An aromatic phenylalanine, set on a strand amid mostly polar neighbours, was the most distinctive residue of this site on a sporulation related domain protein from Prosthecochloris. The binder was a helical minibinder of 64 residues. Every complex described here was a model, and every outcome was predicted from such models rather than measured.

Target sequence: MYVLRRALQALFLLSLIHLVPLLDSEAVETGEETSYASLILQYVEQDKVYLLEKLRNRVTRPAEKLLVEAVLTEDGPKAARLYQEQLSSHPDPLLDQLSRSRLRSYAKAVGAKQEKRTSAAVGSFTLQFGSFGSRSNAEEFLQRLAPHIPATIYLENGLHKVRSLEKFSNREQAERIAAGIPFNAFITAAP

Starting binder sequence: MLTDEERRALEEIERYARAPGSYDSPAALRDMAEQIAEEDFSDEIKEEARRIVERILEEIERER

The predicted pose of the binder on its target:
Amino acid sequence: MYVLRRALQALFLLSLIHLVPLLDSEAVETGEETSYASLILQYVEQDKVYLLEKLRNRVTRPAEKLLVEAVLTEDGPKAARLYQEQLSSHPDPLLDQLSRSRLRSYAKAVGAKQEKRTSAAVGSFTLQFGSFGSRSNAEEFLQRLAPHIPATIYLENGLHKVRSLEKFSNREQAERIAAGIPFNAFITAAP
Amino acid sequence: MLTDEERRALEEIERYARAPGSYDSPAALRDMAEQIAEEDFSDEIKEEARRIVERILEEIERER
Repeated sequence: MYVLRRALQALFLLSLIHLVPLLDSEAVETGEETSYASLILQYVEQDKVYLLEKLRNRVTRPAEKLLVEAVLTEDGPKAARLYQEQLSSHPDPLLDQLSRSRLRSYAKAVGAKQEKRTSAAVGSFTLQFGSFGSRSNAEEFLQRLAPHIPATIYLENGLHKVRSLEKFSNREQAERIAAGIPFNAFITAAP
Repeated sequence: MLTDEERRALEEIERYARAPGSYDSPAALRDMAEQIAEEDFSDEIKEEARRIVERILEEIERER
């Protein structure tokens, strides 16, 4: 009994040792201005969006607040402004590299968009073909639609909406495409 | 008096409400009508869109 109990205590302590370094890196919420920078970088690298959303409520340092908000912002220009603000107003040795990398990627994407504008207008409209409460009904519809136009399912307002992947430069272009497809459709603004 | 955009939207809503296979429930049709009658439209037009949908849904139920 005594020897077995000591062995179990050693295994438990060894397990706690592996967890304790991880828990210590999670930072304490006592208001000591603890840095979450390494955890933020880990979650970004691992694409753990849900965990970044939870972490947003725990970060207290301005650099970390700006960076987490920037990573979670889907609007490219707004995200870029947040990264720039982090770099200029609240520099941080760990976070600065991520912000510079994201701004570099944004600048590259903006350059590619400008090249597309010189060759052709980028589409601002999409086609919606159906809306379904049942995912299986939406998937069946998508299978029948797919030979005619590339499309996908979006979940919005609790409904499975089937929309074209292609975006159109104007309403008239979208109407001409829709007229060649044996499915009813309406034109909606592309996100 | 309706704008041309509002008139087109109401006609579009009726066309889709009568289209078999474009939706699988009354809730899906109602949501689609709200998409077509955009946020910029007056409350009066949004209400007319809703009335069109409910009328057509009643007609479909009677014809079943």

Below, residues numbered above 100, such as that phenylalanine, F186, belong to the target, and all others belong to the binder. Each variant was made from, and compared with, the working design, meaning the best design up to that point.

## Variant 1: A19R, D31A

The binder's loop residue A19 rested against the target's N184. D31, on the second helix, hydrogen-bonded to N157, packed against L159 and formed a salt bridge with K161. Together, the edits greatly weakened predicted affinity, and neither was kept. R19 only grazed P182 and N184, and A31 only grazed L159. Losing the carboxylate's polar partners was a plausible cost, although the bulky arginine may have contributed.

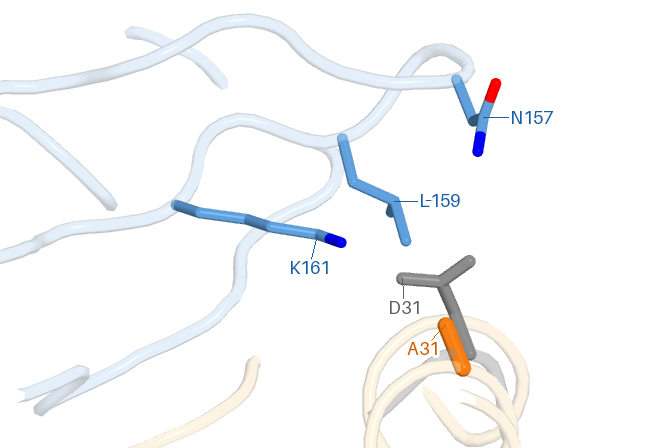
D31A near the target's N157, L159 and K161, with the old side chain in gray, the new one in orange and target residues in blue. Only one of the repeated predictions is pictured each time, with dashes for its possible hydrogen bonds; the discussion ignores those that don't recur across predictions.

## Variant 2: E12Q, I45F

E12, on the first helix, lay against the target's F186, while I45, on the third, made no lasting target contact. Introduced into the binder, the pair gave about the same predicted affinity and was not adopted. Q12 packed against I187, and F45 remained out of contact. New contacts elsewhere, including a salt bridge from R8 to E175, may have offset Y16's lost hydrogen bonds to the target backbone.

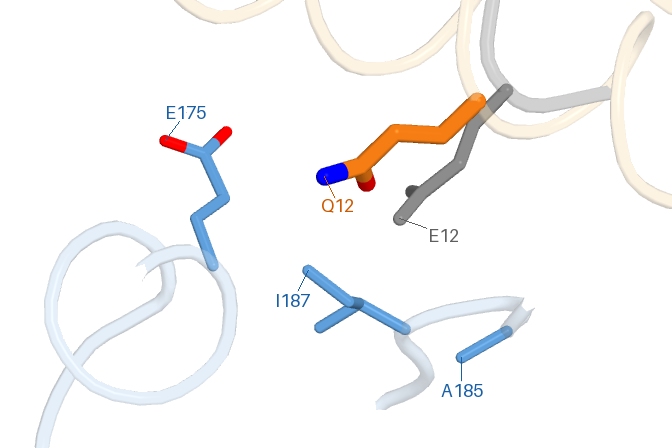
E12Q with the target's E175, A185 and I187, the old binder superimposed on the new pose.

## Variant 3: Y23F, I36V

Y23, in the loop after the first helix, only brushed the target's S131 and F132, and I36, on the second helix, packed against F186. According to the prediction, this variant bound better, and it became the working design. F23 settled against S131, and V36 retained the F186 contact. Y16 exchanged its hydrogen bonds to the A185 and F186 backbone for one to Q128, and R15 gained a backbone hydrogen bond to N184. Slightly smaller side chains may have allowed a closer fit, but neither edit was tested alone.

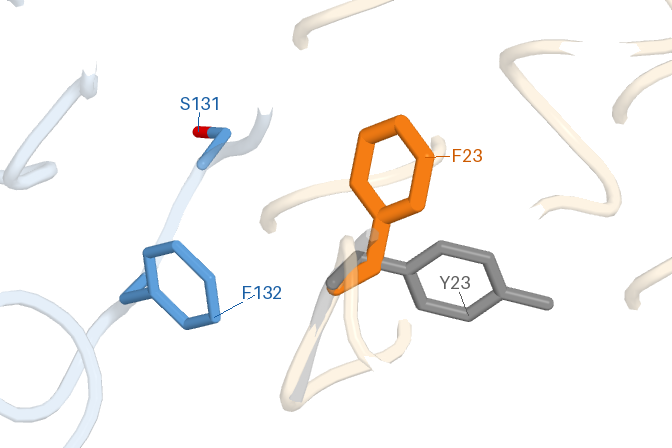
Y23F beside the target's S131 and F132.

## Variant 4: F23L, E39D

F23 lay against the target's S131. E39, in the loop after the second helix, packed against T188 and hydrogen-bonded to it and to the A189 backbone. The variant's predicted affinity was lower, so it was set aside. L23 still met S131, but D39 traded the glutamate's contacts for a salt bridge with R171. Aspartate, shorter by a methylene, probably could not reach as far along the strand, though the missing ring at 23 may also have mattered.

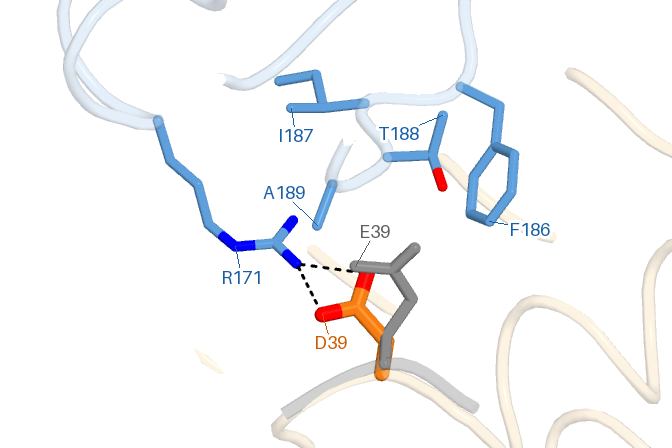
E39D with the target's R171, F186, I187, T188 and A189.

## Variant 5: E12R, Y16L, G21A

E12 sat near the like-charged E175 of the target, and G21, in the loop, skimmed F132, F141 and R144. Y16, on the first helix, hydrogen-bonded to Q128 and packed against Q128, F129, G130, A185 and F186. The edits sharply reduced modelled affinity and were dropped. R12 formed a salt bridge with E175, and A21 stayed as peripheral as the glycine. L16 met N184, A185 and F186 but none of Q128 to G130, a loss that probably outweighed the improved charge pairing.

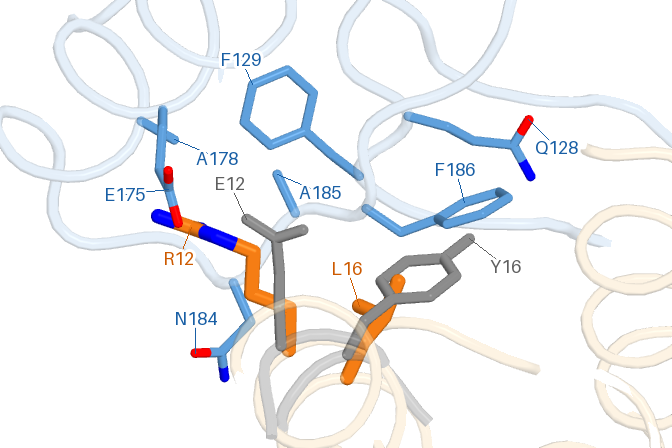
Y16L and E12R with the target's Q128, F129, E175, A178, N184, A185 and F186.

## Variant 6: S22N, F23Q

The binder's S22 hydrogen-bonded to the target's F129 backbone and paired, backbone to backbone, with S131, against which F23 packed. With both edits in place, computed affinity was severely compromised, and the working design stood. N22 kept the serine's bonds and added one to N184, whereas Q23 hardly reached S131 and F132. The extra hydrogen bond apparently could not make up for lost packing, or the larger asparagine fitted poorly.

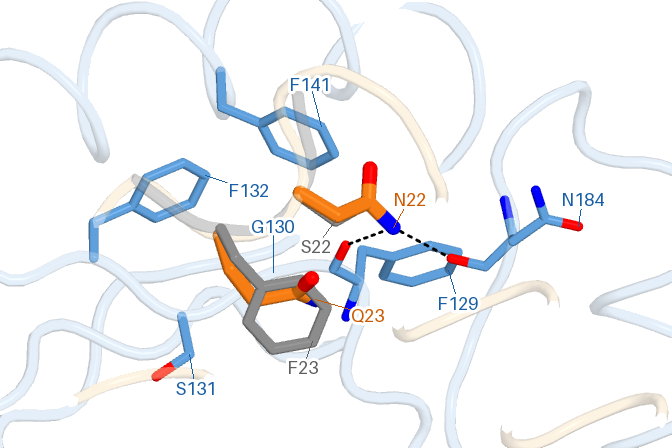
S22N and F23Q with the target's F129, G130, S131, F132, F141 and N184.

## Variant 7: Y16W, A28V

Y16 spanned the target surface from Q128 to F186, and A28, on the second helix, sat against S131. The prediction placed this variant far below the working design, and it was discarded. It could not be positioned reliably on the target, so no new contacts could be assigned. Both edits added bulk at packed positions, making crowding a possible but unconfirmed cause.

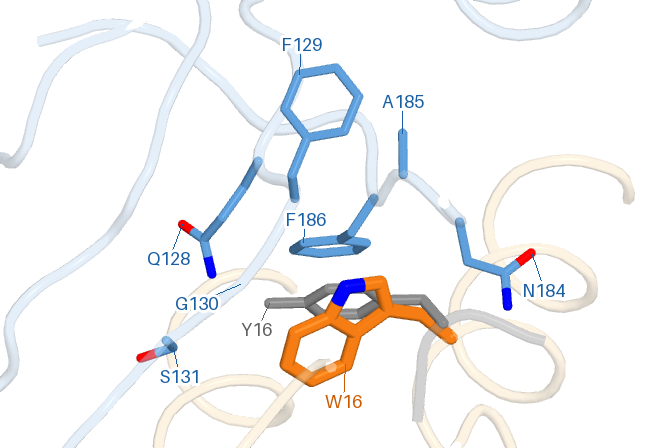
Y16W with the target's Q128, F129, G130, S131, N184, A185 and F186.

## Variant 8: Y16A, Q35P, F41M

Y16 linked the target's Q128 and F186. Q35, on the second helix, hydrogen-bonded to Q128 and K161 and packed against K161, while the loop residue F41 leaned on R171. Predicted affinity was much lower, and no edit was retained. A16 and M41 scarcely touched F186 and R171, respectively, and P35 packed against F186 and T188 without hydrogen bonds. Removing two rings and placing proline in a helix could each have been costly.

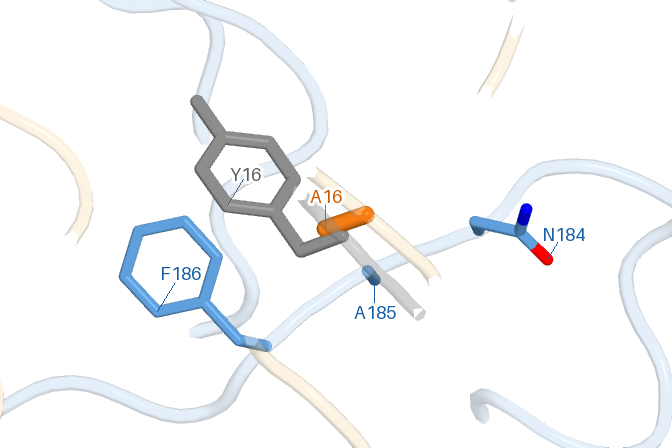
Y16A with the target's N184, A185 and F186, the old binder superimposed on the new pose.

## Variant 9: D24E, A28P, F41Y

The binder's loop residue D24 packed against the target's F132 and N137 and hydrogen-bonded to N137 and the backbone of G133 and S134. A28 met S131, and F41 met R171. These edits greatly weakened expected affinity and were not kept. The model gave no dependable placement, leaving the cause uncertain. A longer acid might have overshot the target's loop, or proline might have distorted the binder's helix.

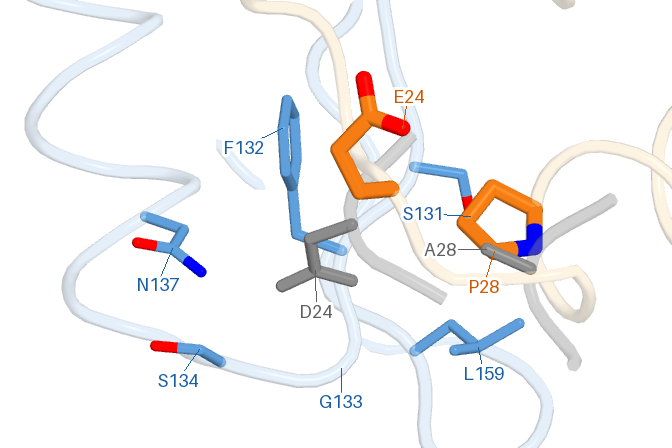
D24E and A28P with the target's S131, F132, G133, S134, N137 and L159, the variant superimposed on the earlier design's pose.

## Variant 10: A19L, D31N, F41K

A19 contacted the target's N184, D31 engaged N157, L159 and K161, and F41 lay on R171. The substitutions gave a much poorer predicted affinity and were abandoned. L19 still met N184. N31 kept the L159 packing but had only a neutral hydrogen bond to K161 and none to N157, while K41 lost steady contact, perhaps repelled by R171. As with D31A, removing the charge at 31 was a likely cost, but both variants also enlarged A19.

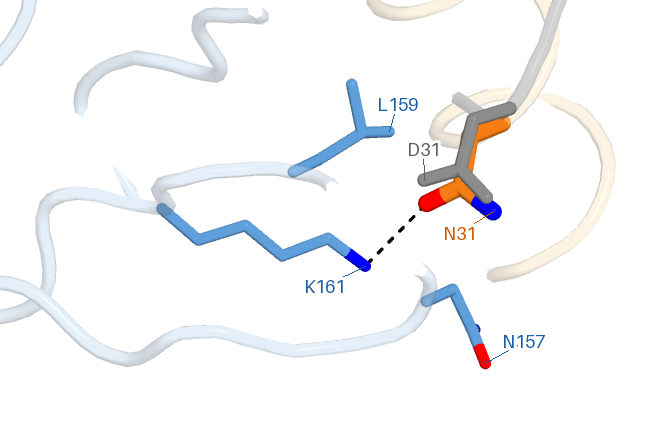
D31N with the target's N157, L159 and K161.

## Variant 11: Y16L, D24N

Y16 held the target's Q128 to G130 as well as A185 and F186, and D24 held the segment from F132 to N137. The variant was predicted to bind far worse and was not carried forward. L16 again reached only N184, A185 and F186, and N24 had no persistent contact. Asparagine resembles aspartate in size, which suggested that the target's backbone amides preferred a charged acceptor, although the tyrosine's loss confounded the comparison.

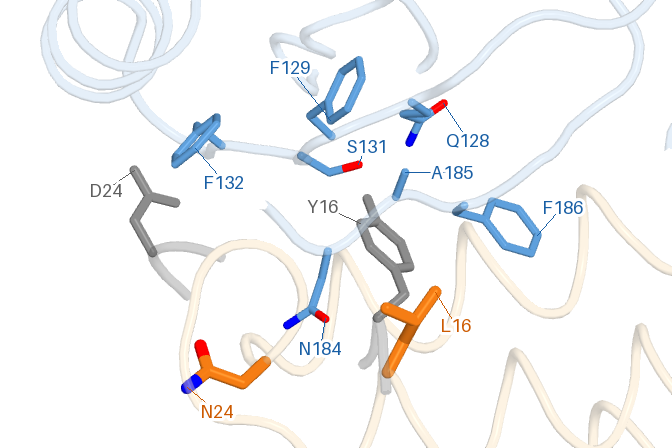
Y16L and D24N with the target's Q128, F129, S131, F132, N184, A185 and F186.

## Variant 12: E12Q, S22A, M32L

E12 lay close to the target's acidic E175, and S22 bonded to the backbone of F129 and S131. M32, on the second helix, had no stable contact in the working design. Predicted affinity was higher, and this variant became the working design. Q12 packed against and hydrogen-bonded to E175, and L32 packed against F186. A22 kept the backbone pairing with S131, so the serine hydroxyl seemed dispensable. Relieved repulsion and added hydrophobic packing could both have helped, though E12Q had brought no gain alongside I45F in variant 2.

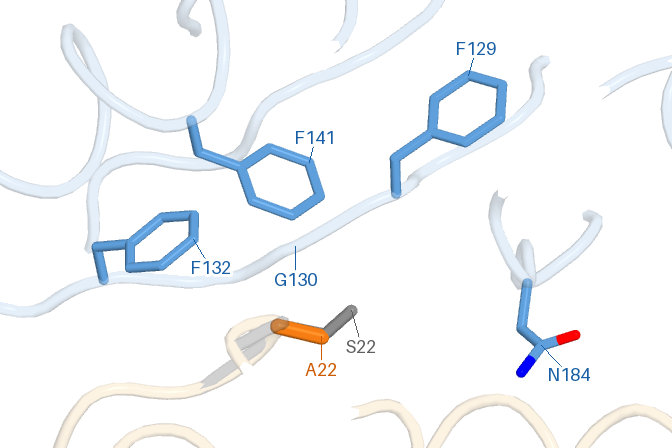
S22A with the target's F129, G130, F132, F141 and N184.

## Variant 13: Y16I, V36M

Y16 still bridged the target's Q128 and F186, and V36 packed against F186. The edits weakened predicted affinity substantially, leaving the working design unchanged. M36 maintained its contact, but I16, like leucine, met only N184, A185 and F186. E39 also lost its hold on T188. Aliphatic side chains at 16 seemed to lack the tyrosine's reach and hydroxyl, and the longer methionine may have disturbed its neighbours.

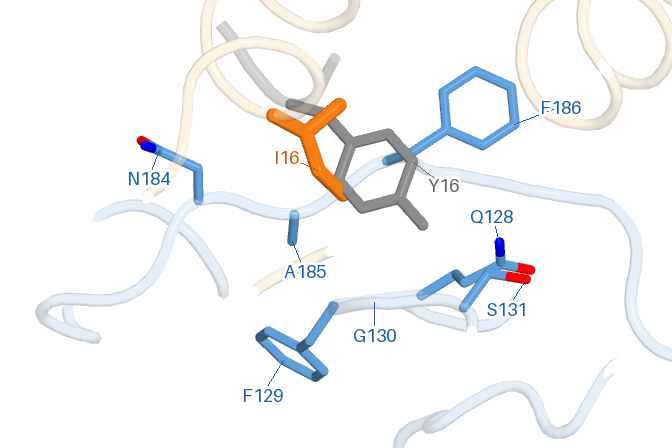
Y16I with the target's Q128, F129, G130, S131, N184, A185 and F186.

## Variant 14: A28S, Q35L, F41M

A28 now packed against the target's S131 and L159. Q35 hydrogen-bonded to Q128 and packed against K161 and F186, and F41 rested on R171. Introduced together, the edits compromised modelled affinity and were not adopted. S28 gained a hydrogen bond to the S131 backbone but left L159, L35 kept only F186, and M41 just brushed R171. D31 lost its bond to N157. Leucine probably suited the phenylalanine but not the polar residues beside it.

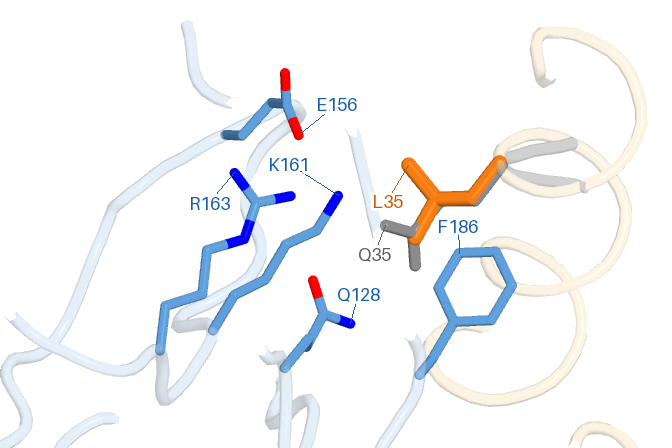
Q35L with the target's Q128, E156, K161, R163 and F186, the old binder superimposed on the new pose.

## Variant 15: T3S, A19E, P20L

T3, near the binder's amino terminus, and P20, in the loop, made no regular target contact, while A19 packed against N184. By the prediction, the variant bound far worse, and it was dropped. S3 stayed out of contact, E19 hydrogen-bonded to N184, and L20 grazed S131. R15 lost its backbone bond to N184, and Y16 its packing against Q128. Enlarging A19 or removing the rigid proline may have unsettled the loop.

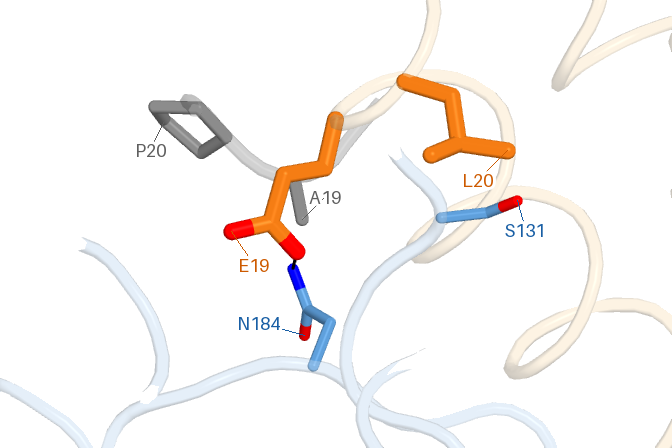
A19E and P20L with the target's S131 and N184.

## Variant 16: A28L, Q35L

A28 lay against the target's S131 and L159, and Q35 contacted Q128, K161 and F186. The variant's computed affinity fell below that of the working design, which was retained. L28 packed against F132 and L159 but not S131, and L35 again met only F186. The bond from D31 to N157 was also lost. Added hydrophobic surface apparently did not compensate for the missing polar contacts.

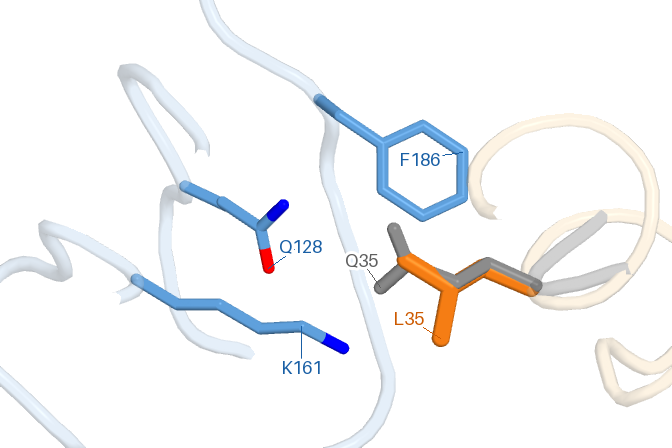
Q35L with the target's Q128, K161 and F186, the old binder superimposed on the new pose.

## Variant 17: A22E, F23I, D24K

The binder's A22 paired with the backbone of the target's S131, F23 packed against S131, and D24 engaged F132 to N137. Rewriting this stretch greatly weakened predicted affinity, and the edits were discarded. E22 packed against F132 and formed a salt bridge with R144, but the backbone pairing disappeared, and I23 and K24 had no lasting contacts. Lysine could not accept the hydrogen bonds that aspartate had, which probably helped detach the loop.

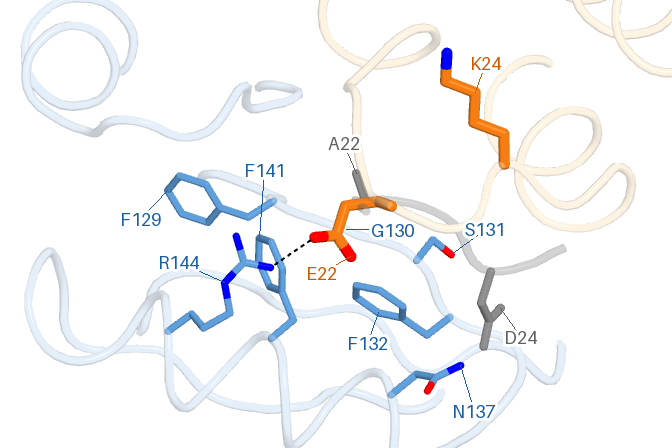
A22E and D24K with the target's F129, G130, S131, F132, N137, F141 and R144.

## Variant 18: A28S, Q35I

A28 touched the target's S131 and L159, and Q35 bonded to Q128 while packing against K161 and F186. The pair gave a poorer predicted affinity and was not kept. S28 hydrogen-bonded to the S131 backbone but lost L159, I35 retained only F186, and D31 again lost N157. The resemblance to variants 14 and 16 suggested a need for the glutamine's amide, although A28 changed in each case too.

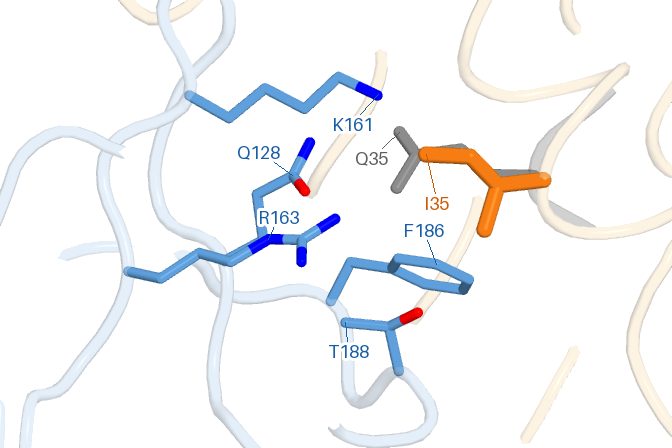
Q35I with the target's Q128, K161, R163, F186 and T188, the old binder superimposed on the new pose.

## The resulting design

The best design overall was variant 12, which carried E12Q, S22A, Y23F, M32L and I36V. It was predicted to bind far better than the starting binder, with a confidently modelled interface.

Final binder sequence: MLTDEERRALEQIERYARAPGAFDSPAALRDLAEQVAEEDFSDEIKEEARRIVERILEEIERER

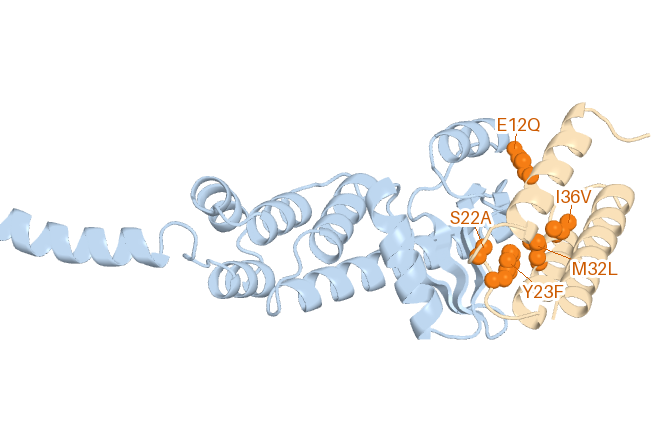
The whole final complex, with the target in pale blue, the binder in pale orange and the side chains that differ from the start as orange spheres.

## What the predictions favored

The predictions favored surrounding the target's F186 with the binder's I13, Y16, L32 and V36, together with Q35 and E39. Tyrosine at 16 also reached Q128 to G130, and every variant that replaced it, whether with alanine, leucine, isoleucine or tryptophan, fared far worse. In the binder's loop, they favored small residues at 19 and 22, backbone pairing and a phenylalanine at 23 against S131, and aspartate at 24 facing G133, S134 and N137.

Around this core, the preferred side chains matched polar target partners: neutral glutamine at 12 beside E175, aspartate at 31 for N157 and K161, glutamine at 35 for Q128, and glutamate at 39 for R171, T188 and A189. Alanine at 28 and phenylalanine at 41 supplied packing against S131 and L159, and against R171, respectively.

The changes to avoid were removing the charge at 24 or 31, shortening E39, enlarging A19 or A28, making position 35 hydrophobic and placing proline in the second helix. A new salt bridge or hydrogen bond did not rescue variants that gave up established contacts. Because every variant combined edits, these preferences remained inferences about individual positions.